The target was the nucleoside diphosphate kinase regulator from Solimonas, or possibly one domain of it: MTARGIASCRSNSGNTAMDHPLQSPPLLIEESMESVLRRIAERSLGQAPEVAQRLLEEIDRAELVADGQMPEDVVAIGSSVTYRDESGGTTQGIGIVMPAEADPARRRVSVMTPVGAALIGLRKGQRIACEIAGRDTVLTVLDVGRGS

The starting design was a minibinder of 70 residues: QLSKEEIYEKIKKIKKEDKKLIKKLEKAIKKIPKKKGKKSKEEYQILTWMYQIFYELKYQINELQEEINQ

The site spanned a helical stretch of the target from Ile40 to Val51, a patch around Thr113, Pro114 and Val115, and strands and loops bearing Asp85, Thr90, Pro104, Ile132 and Arg135. The binder's second helix supplied most of the contacts, while its first helix and the connecting loop lay against target residues 133 to 135. All structures and binding outcomes described here came from computation, not experiment.

The first step made Ile32→Gln/Gln45→His/Tyr55→Ser/Tyr59→Phe. On the target, Ile32 had a backbone hydrogen bond with Arg135, Gln45 touched Thr90, Tyr55 lay against Ala48, Val51, Thr113 and Pro114, and Tyr59 hydrogen-bonded to Ser44. Computed binding went down sharply, and the binder could not be placed reliably. Losing the Tyr55 ring was a plausible cause, though any of the four could have contributed.

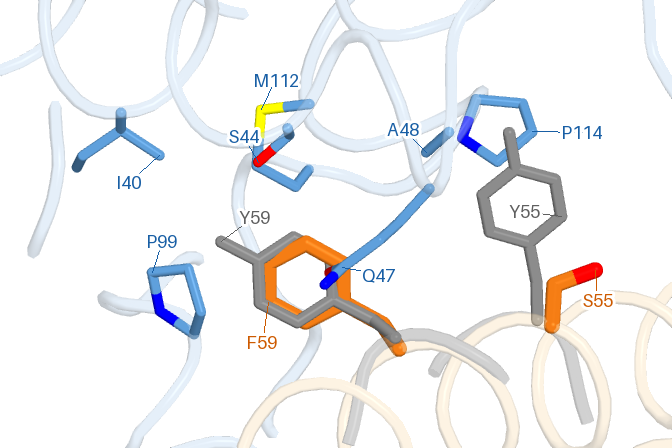
Tyr59→Phe and Tyr55→Ser near target Ser44, Ala48, Met112 and Pro114, with old side chains gray, new ones orange and target residues blue. Here and below, any dashes link polar atoms that lie close in one sampled model; the text goes by what most predictions agree on, which may be fewer bonds.

Step 2 tried Gly37→Asp/Thr48→Phe/Lys58→Leu. Of these, only Lys58 had even a faint contact, with the target's Gln47. Predicted affinity fell, and no dependable pose emerged. A phenyl ring may have been too bulky at position 48.

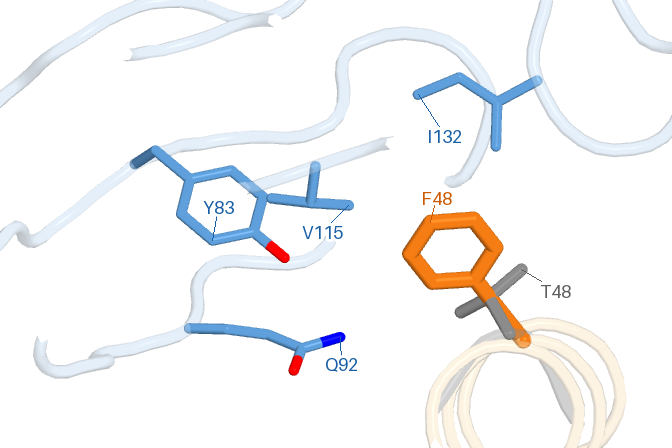
Thr48→Phe beside target Gln92, Val115 and Ile132.

Lys36→Gly, in step 3, replaced a loop residue with no lasting hold on the target. It was predicted to strengthen binding and was carried forward. The glycine made no steady contact either, so any benefit was probably indirect, perhaps an easier turn between the helices.

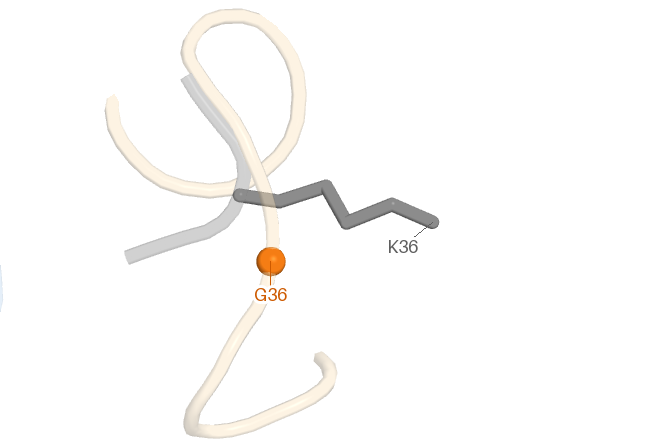
Lys36→Gly, with no target residue near enough to draw.

Step 4 made Ile22→Lys in the first helix, where the isoleucine had no regular target partner. Predicted affinity fell steeply from that of the best design so far. Lys22 formed a salt bridge with the target's Glu50 and Lys58 settled against Gln47, but Tyr59 lost the target's Met112. These contacts did not explain so large a fall.

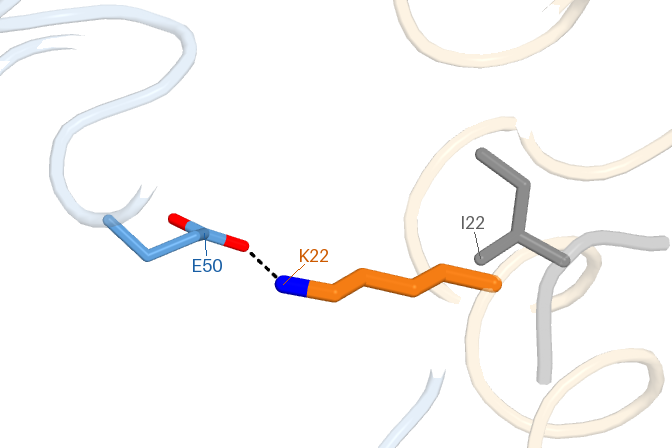
Ile22→Lys and the target's Glu50.

Step 5 combined Pro33→Val/Gln45→Glu/Ile61→Leu. Pro33 had grazed the target's Arg135, Gln45 had hydrogen-bonded to its Thr90, and Ile61 had no steady contact. The variant was far less likely to bind, by the model, and its placement was uncertain. Proline restricts the backbone, so removing it may have unsettled the loop.

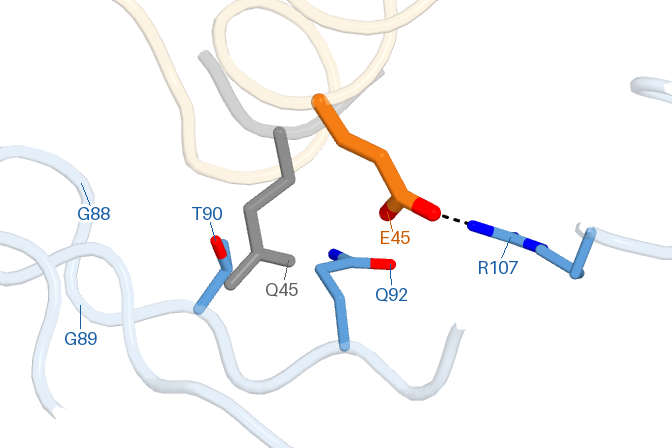
Gln45→Glu near target Gly88, Gly89 and Thr90.

Next came Ile29→Val/Thr48→Ile/Gln52→Met/Glu63→Phe, in step 6. Ile29 had rested on the target's Ala133 and Arg135, and Thr48 had brushed its Ile132. Gln52 had hydrogen-bonded to target Thr113 and the Val115 backbone, while Glu63 paired with target Arg43. Computed binding went down. Val29 kept the old contacts, and Ile48 and Met52 both nestled against the target, but the two hydrogen bonds and the salt bridge vanished. Added nonpolar contact apparently did not repay those losses.

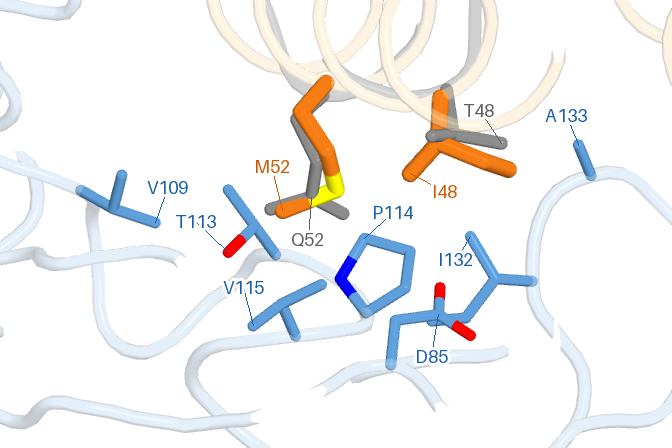
Gln52→Met and Thr48→Ile among target Thr113, Pro114, Val115 and Ile132.

Step 7 introduced Tyr51→His/Tyr55→Glu/Glu56→Thr/Glu66→Ser. On the target, Tyr51 had covered Ile132 and Ala133, Tyr55 the patch around Pro114, and Glu56 Ala102, while Glu66 paired with Arg43. The set was predicted to diminish binding greatly. His51 kept only Ala133, Thr56 shifted to Pro104, and Ser66 lost the salt bridge. Glu55 held nothing, and the binder's Gln52 lost both hydrogen bonds. A carboxylate probably suited the largely nonpolar surface beneath position 55 poorly.

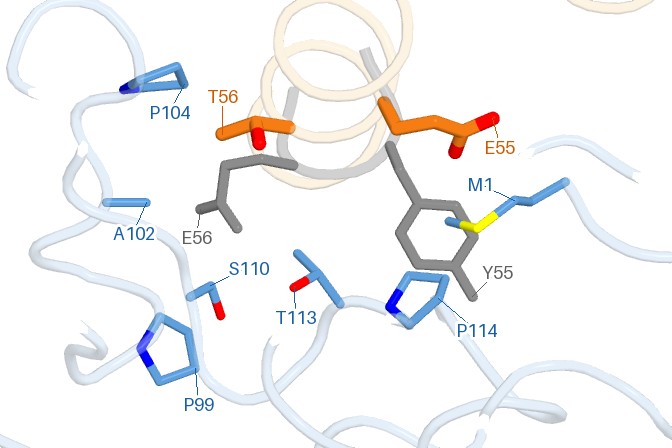
Tyr55→Glu and Glu56→Thr near target Ala102, Pro104, Thr113 and Pro114.

Phe54→Leu, in step 8, altered a residue with no steady target contact. Predicted affinity dropped a long way. Leu54 also stayed clear of the target, while the binder's Tyr59 gained target Ile40 and Lys41 lost target Gly88. Those shifts explained little; the ring may have braced the binder's own helices.

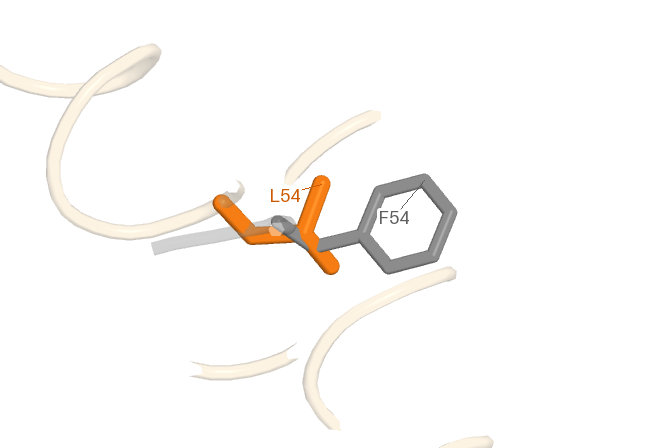
Phe54→Leu, with no target residue within drawing range.

Step 9 made Lys30→Tyr/Pro33→Arg/Glu63→Leu, at residues that had respectively touched the target's Gly134, skimmed Arg135 and paired with Arg43. Computed binding went far down, leaving no trustworthy pose. The loss of the proline, a new positive charge near Arg135 and the removal of a salt bridge were all possible causes.

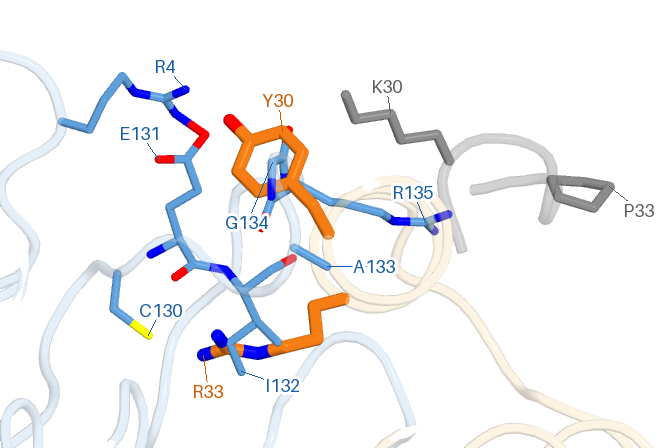
Lys30→Tyr and Pro33→Arg, overlaid on the earlier design's pose, near target Ala133, Gly134 and Arg135.

In step 10 the substitutions were Glu26→Ile/Gln52→Ser/Tyr55→Phe/Gln60→Leu. Glu26 had touched the target's Ala133, Gln52 and Tyr55 had engaged its Thr113 region, and Gln60 had hydrogen-bonded to its Pro99 backbone. By the model, this variant was much less likely to bind, and no reliable complex formed. Serine was probably too short to replace Gln52, and leucine's side chain could not hydrogen-bond.

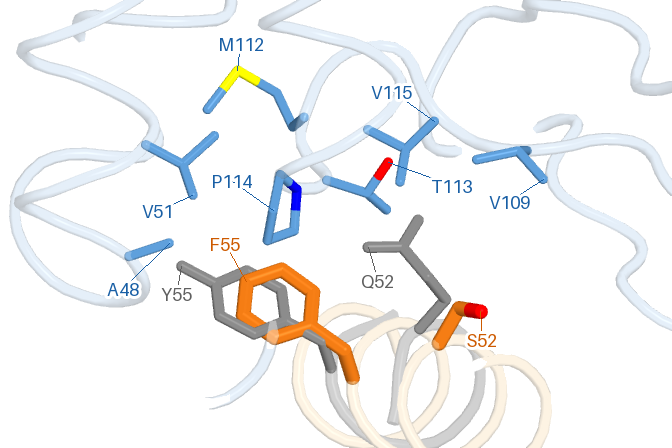
Tyr55→Phe and Gln52→Ser beside target Val51, Thr113, Pro114 and Val115.

Step 11 tested Pro33→Trp alone, at the loop position that just reached the target's Arg135. It was predicted to weaken binding severely, with no settled pose. Valine, arginine and tryptophan here had all accompanied that result, suggesting that proline shaped the loop for the neighboring backbone bond to Arg135.

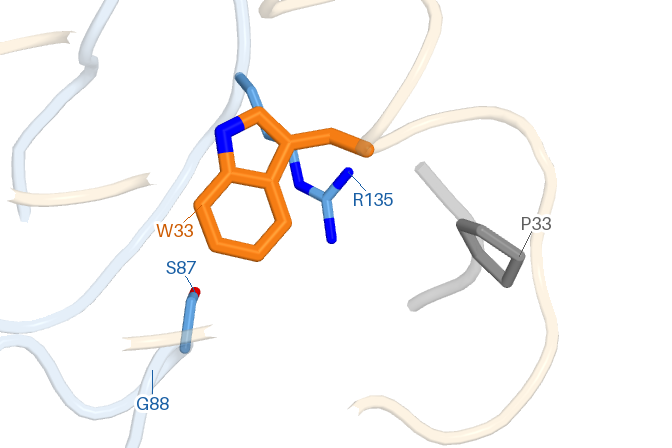
Pro33→Trp, superimposed on the earlier design's pose, near target Ser87, Gly88 and Arg135.

Tyr44→Glu followed in step 12. The tyrosine had hydrogen-bonded to the target's Asp85 and lain against Ser87, Gly88 and Arg135. Predicted affinity plunged, and the pose became uncertain. Glutamate lacked both the broad ring and the hydroxyl donor, and would probably have repelled Asp85.

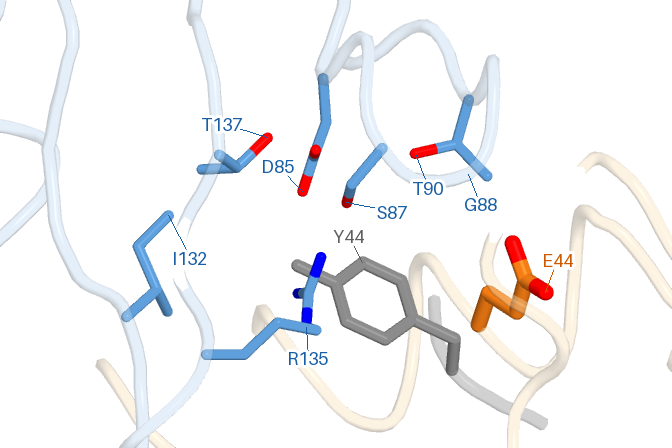
Tyr44→Glu among target Asp85, Ser87, Gly88 and Arg135.

Step 13 brought Ile32→Trp/Tyr51→His/Glu63→Gln. The old residues had engaged the target's Arg135 through the backbone, its Ile132 and Ala133 through packing, and its Arg43 through charge. Computed binding went down heavily, with no credible placement. Histidine may have been too polar for Ile132, and glutamine could not form a salt bridge, but the effects were inseparable.

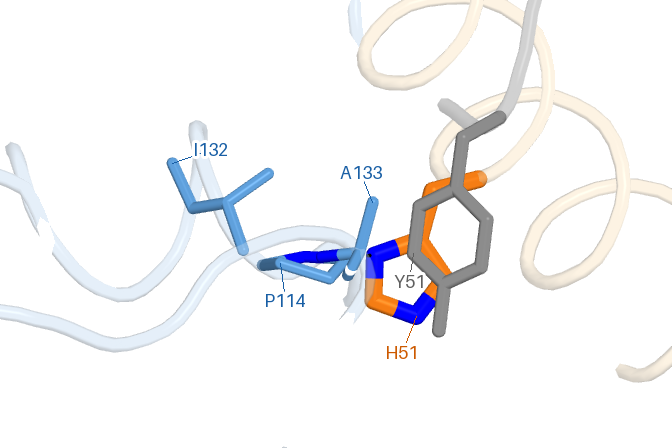
Tyr51→His near target Pro114, Ile132 and Ala133.

Step 14 used Lys34→Ala/Tyr44→His/Tyr51→Phe. Lys34 had scarcely reached the target's Arg135, while the tyrosines sat on its Asp85 and Ile132. The combination was predicted to diminish binding markedly and gave no firm pose. Histidine's shorter reach at position 44 was a likely factor, consistent with step 12.

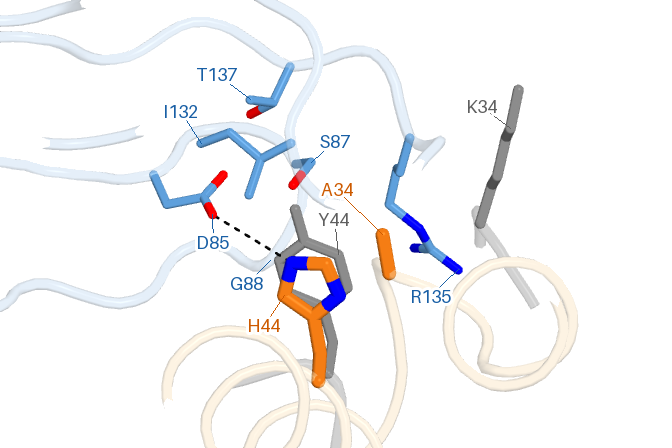
Tyr44→His and Lys34→Ala near target Asp85, Ser87 and Arg135.

Step 15 joined Ile22→Lys/Gln45→Glu/Tyr51→Ile/Ile61→Leu. Neither isoleucine had a steady contact, Gln45 had bonded to the target's Thr90, and Tyr51 had covered its Ile132 and Ala133. Predicted affinity rose, making this the best design so far. Glu45 hydrogen-bonded to Thr90 and to the backbone of target Gly89 and Thr90, plausibly because a carboxylate readily accepts bonds from loop amides. Ile51 preserved the packing, Leu61 stayed off the target, and Lys22 and Tyr55 both bonded to the target's Glu50. Ile29 and Tyr59 lost target Ala133 and Met112, respectively. No single substitution could take the credit, and since Ile22→Lys alone had lowered computed binding, its effect may have depended on its neighbors.

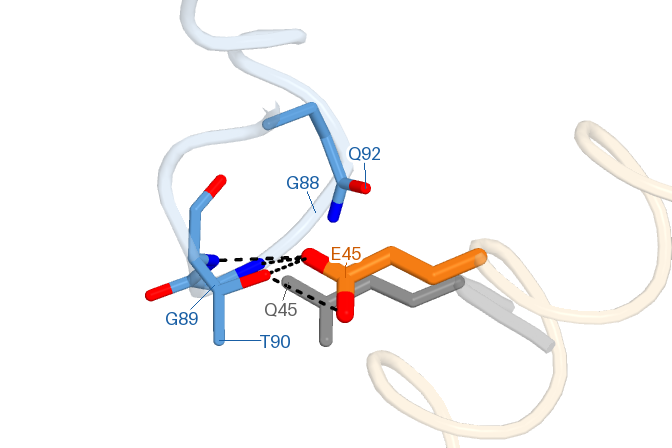
Gln45→Glu beside target Gly88, Gly89, Thr90 and Gln92.

Step 16 added Gly37→Asp/Lys41→Glu/Lys58→Leu to that design. Gly37 had no steady contact, Lys41 touched the target's Gly88, and Lys58 lay on its Gln47, hydrogen-bonding to the backbone. The trio was predicted to boost binding and was kept. Asp37 remained free, Glu41 touched both Gly88 and Gly89, Leu58 still rested on Gln47, and the binder's Tyr59 gained target Ile40 and Met112. Broader packing may have helped, as may less positive charge near the target's arginines. Two of these substitutions had appeared in step 2, casting suspicion on Thr48→Phe there, although the background differed.

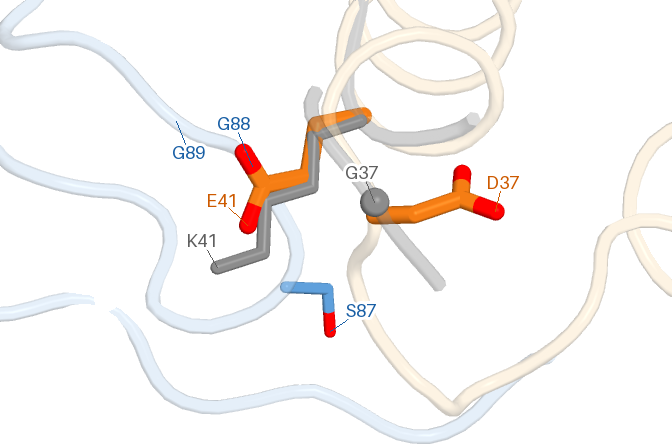
Lys41→Glu and Gly37→Asp near target Ser87, Gly88 and Gly89.

Step 17 tried Lys30→Glu/Lys31→Arg/Glu63→Val. Lys30 had leaned on the target's Gly134, Lys31 had no steady partner, and Glu63 had paired with target Arg43. Computed binding went down relative to step 16. Glu30 and Val63 only skimmed Arg135 and Arg43, respectively, and Arg31 stayed free. The binder's Glu66 took over the salt bridge, apparently without making up for the lost contacts.

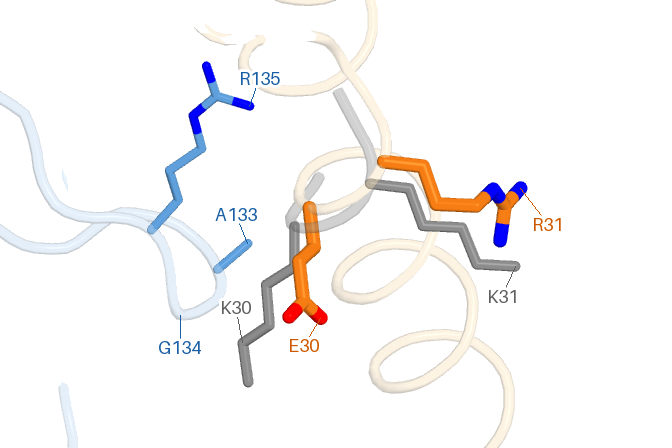
Lys30→Glu and Lys31→Arg near target Ala133, Gly134 and Arg135.

Step 18 made Ile32→Lys/Tyr44→Asp/Glu56→Val. On the target, Ile32 had bonded to Arg135 and Tyr44 to Asp85, while Glu56 touched Ala102 and Thr113 and bonded to the Ser110 backbone. Predicted affinity fell drastically. Lys32 lost the backbone bond, Val56 kept only Ala102, and the binder's Lys30 and Glu45 lost contacts too. Asp44 formed a salt bridge with Arg135 but sat close to Asp85, where repulsion and the missing ring probably outweighed that gain.

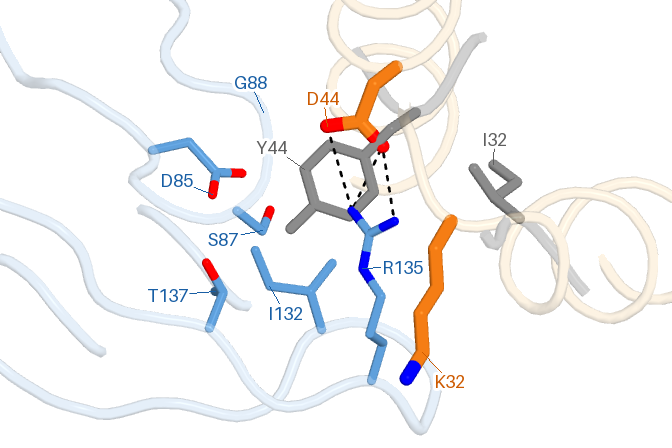
Tyr44→Asp and Ile32→Lys near target Asp85, Gly88 and Arg135.

The best design overall came from step 16 and carried Ile22→Lys/Lys36→Gly/Gly37→Asp/Lys41→Glu/Gln45→Glu/Tyr51→Ile/Lys58→Leu/Ile61→Leu. It had a confidently modelled interface and was predicted to bind far more strongly than the starting design.

Its sequence was: QLSKEEIYEKIKKIKKEDKKLKKKLEKAIKKIPKKGDKKSEEEYEILTWMIQIFYELLYQLNELQEEINQ

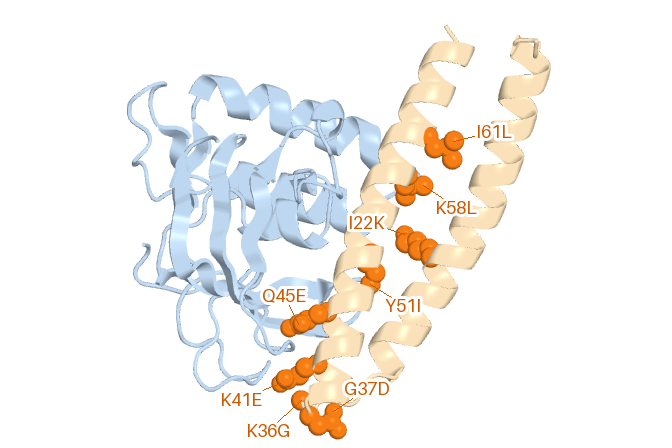
The whole final complex, with the target pale blue, the binder pale orange and side chains that differ from the start as orange spheres.

The predictions favored a binder anchored by its second helix. The clearest preference there was for Tyr44, offering a ring and a hydroxyl to the target's Asp85 region. Evidence from combined substitutions also supported Tyr55 over target Val51 and Pro114, Gln52 bonding to target Thr113 and Val115, Glu56 reaching target Ser110, and Glu63 opposite target Arg43. The best design presented a carboxylate at position 45 to the target's Gly89–Thr90 loop, and modest side chains, Thr48 and Ile51, to its Ile132. Trp49 and Ile53, against target Pro104, were never varied.

Around that helix, the predictions favored Gly36 and Pro33 in the loop, backbone bonds from positions 29 and 32 to the target's Arg135, and Phe54, despite its lack of steady target contact. They argued against acids at position 44 and, less directly, against small or charged residues at 55, a bulky ring at 48, and trading hydrogen bonds for nonpolar contact. A new salt bridge was no guarantee of higher predicted affinity: Lys22, opposite the target's Glu50, was favored only in combination with other substitutions.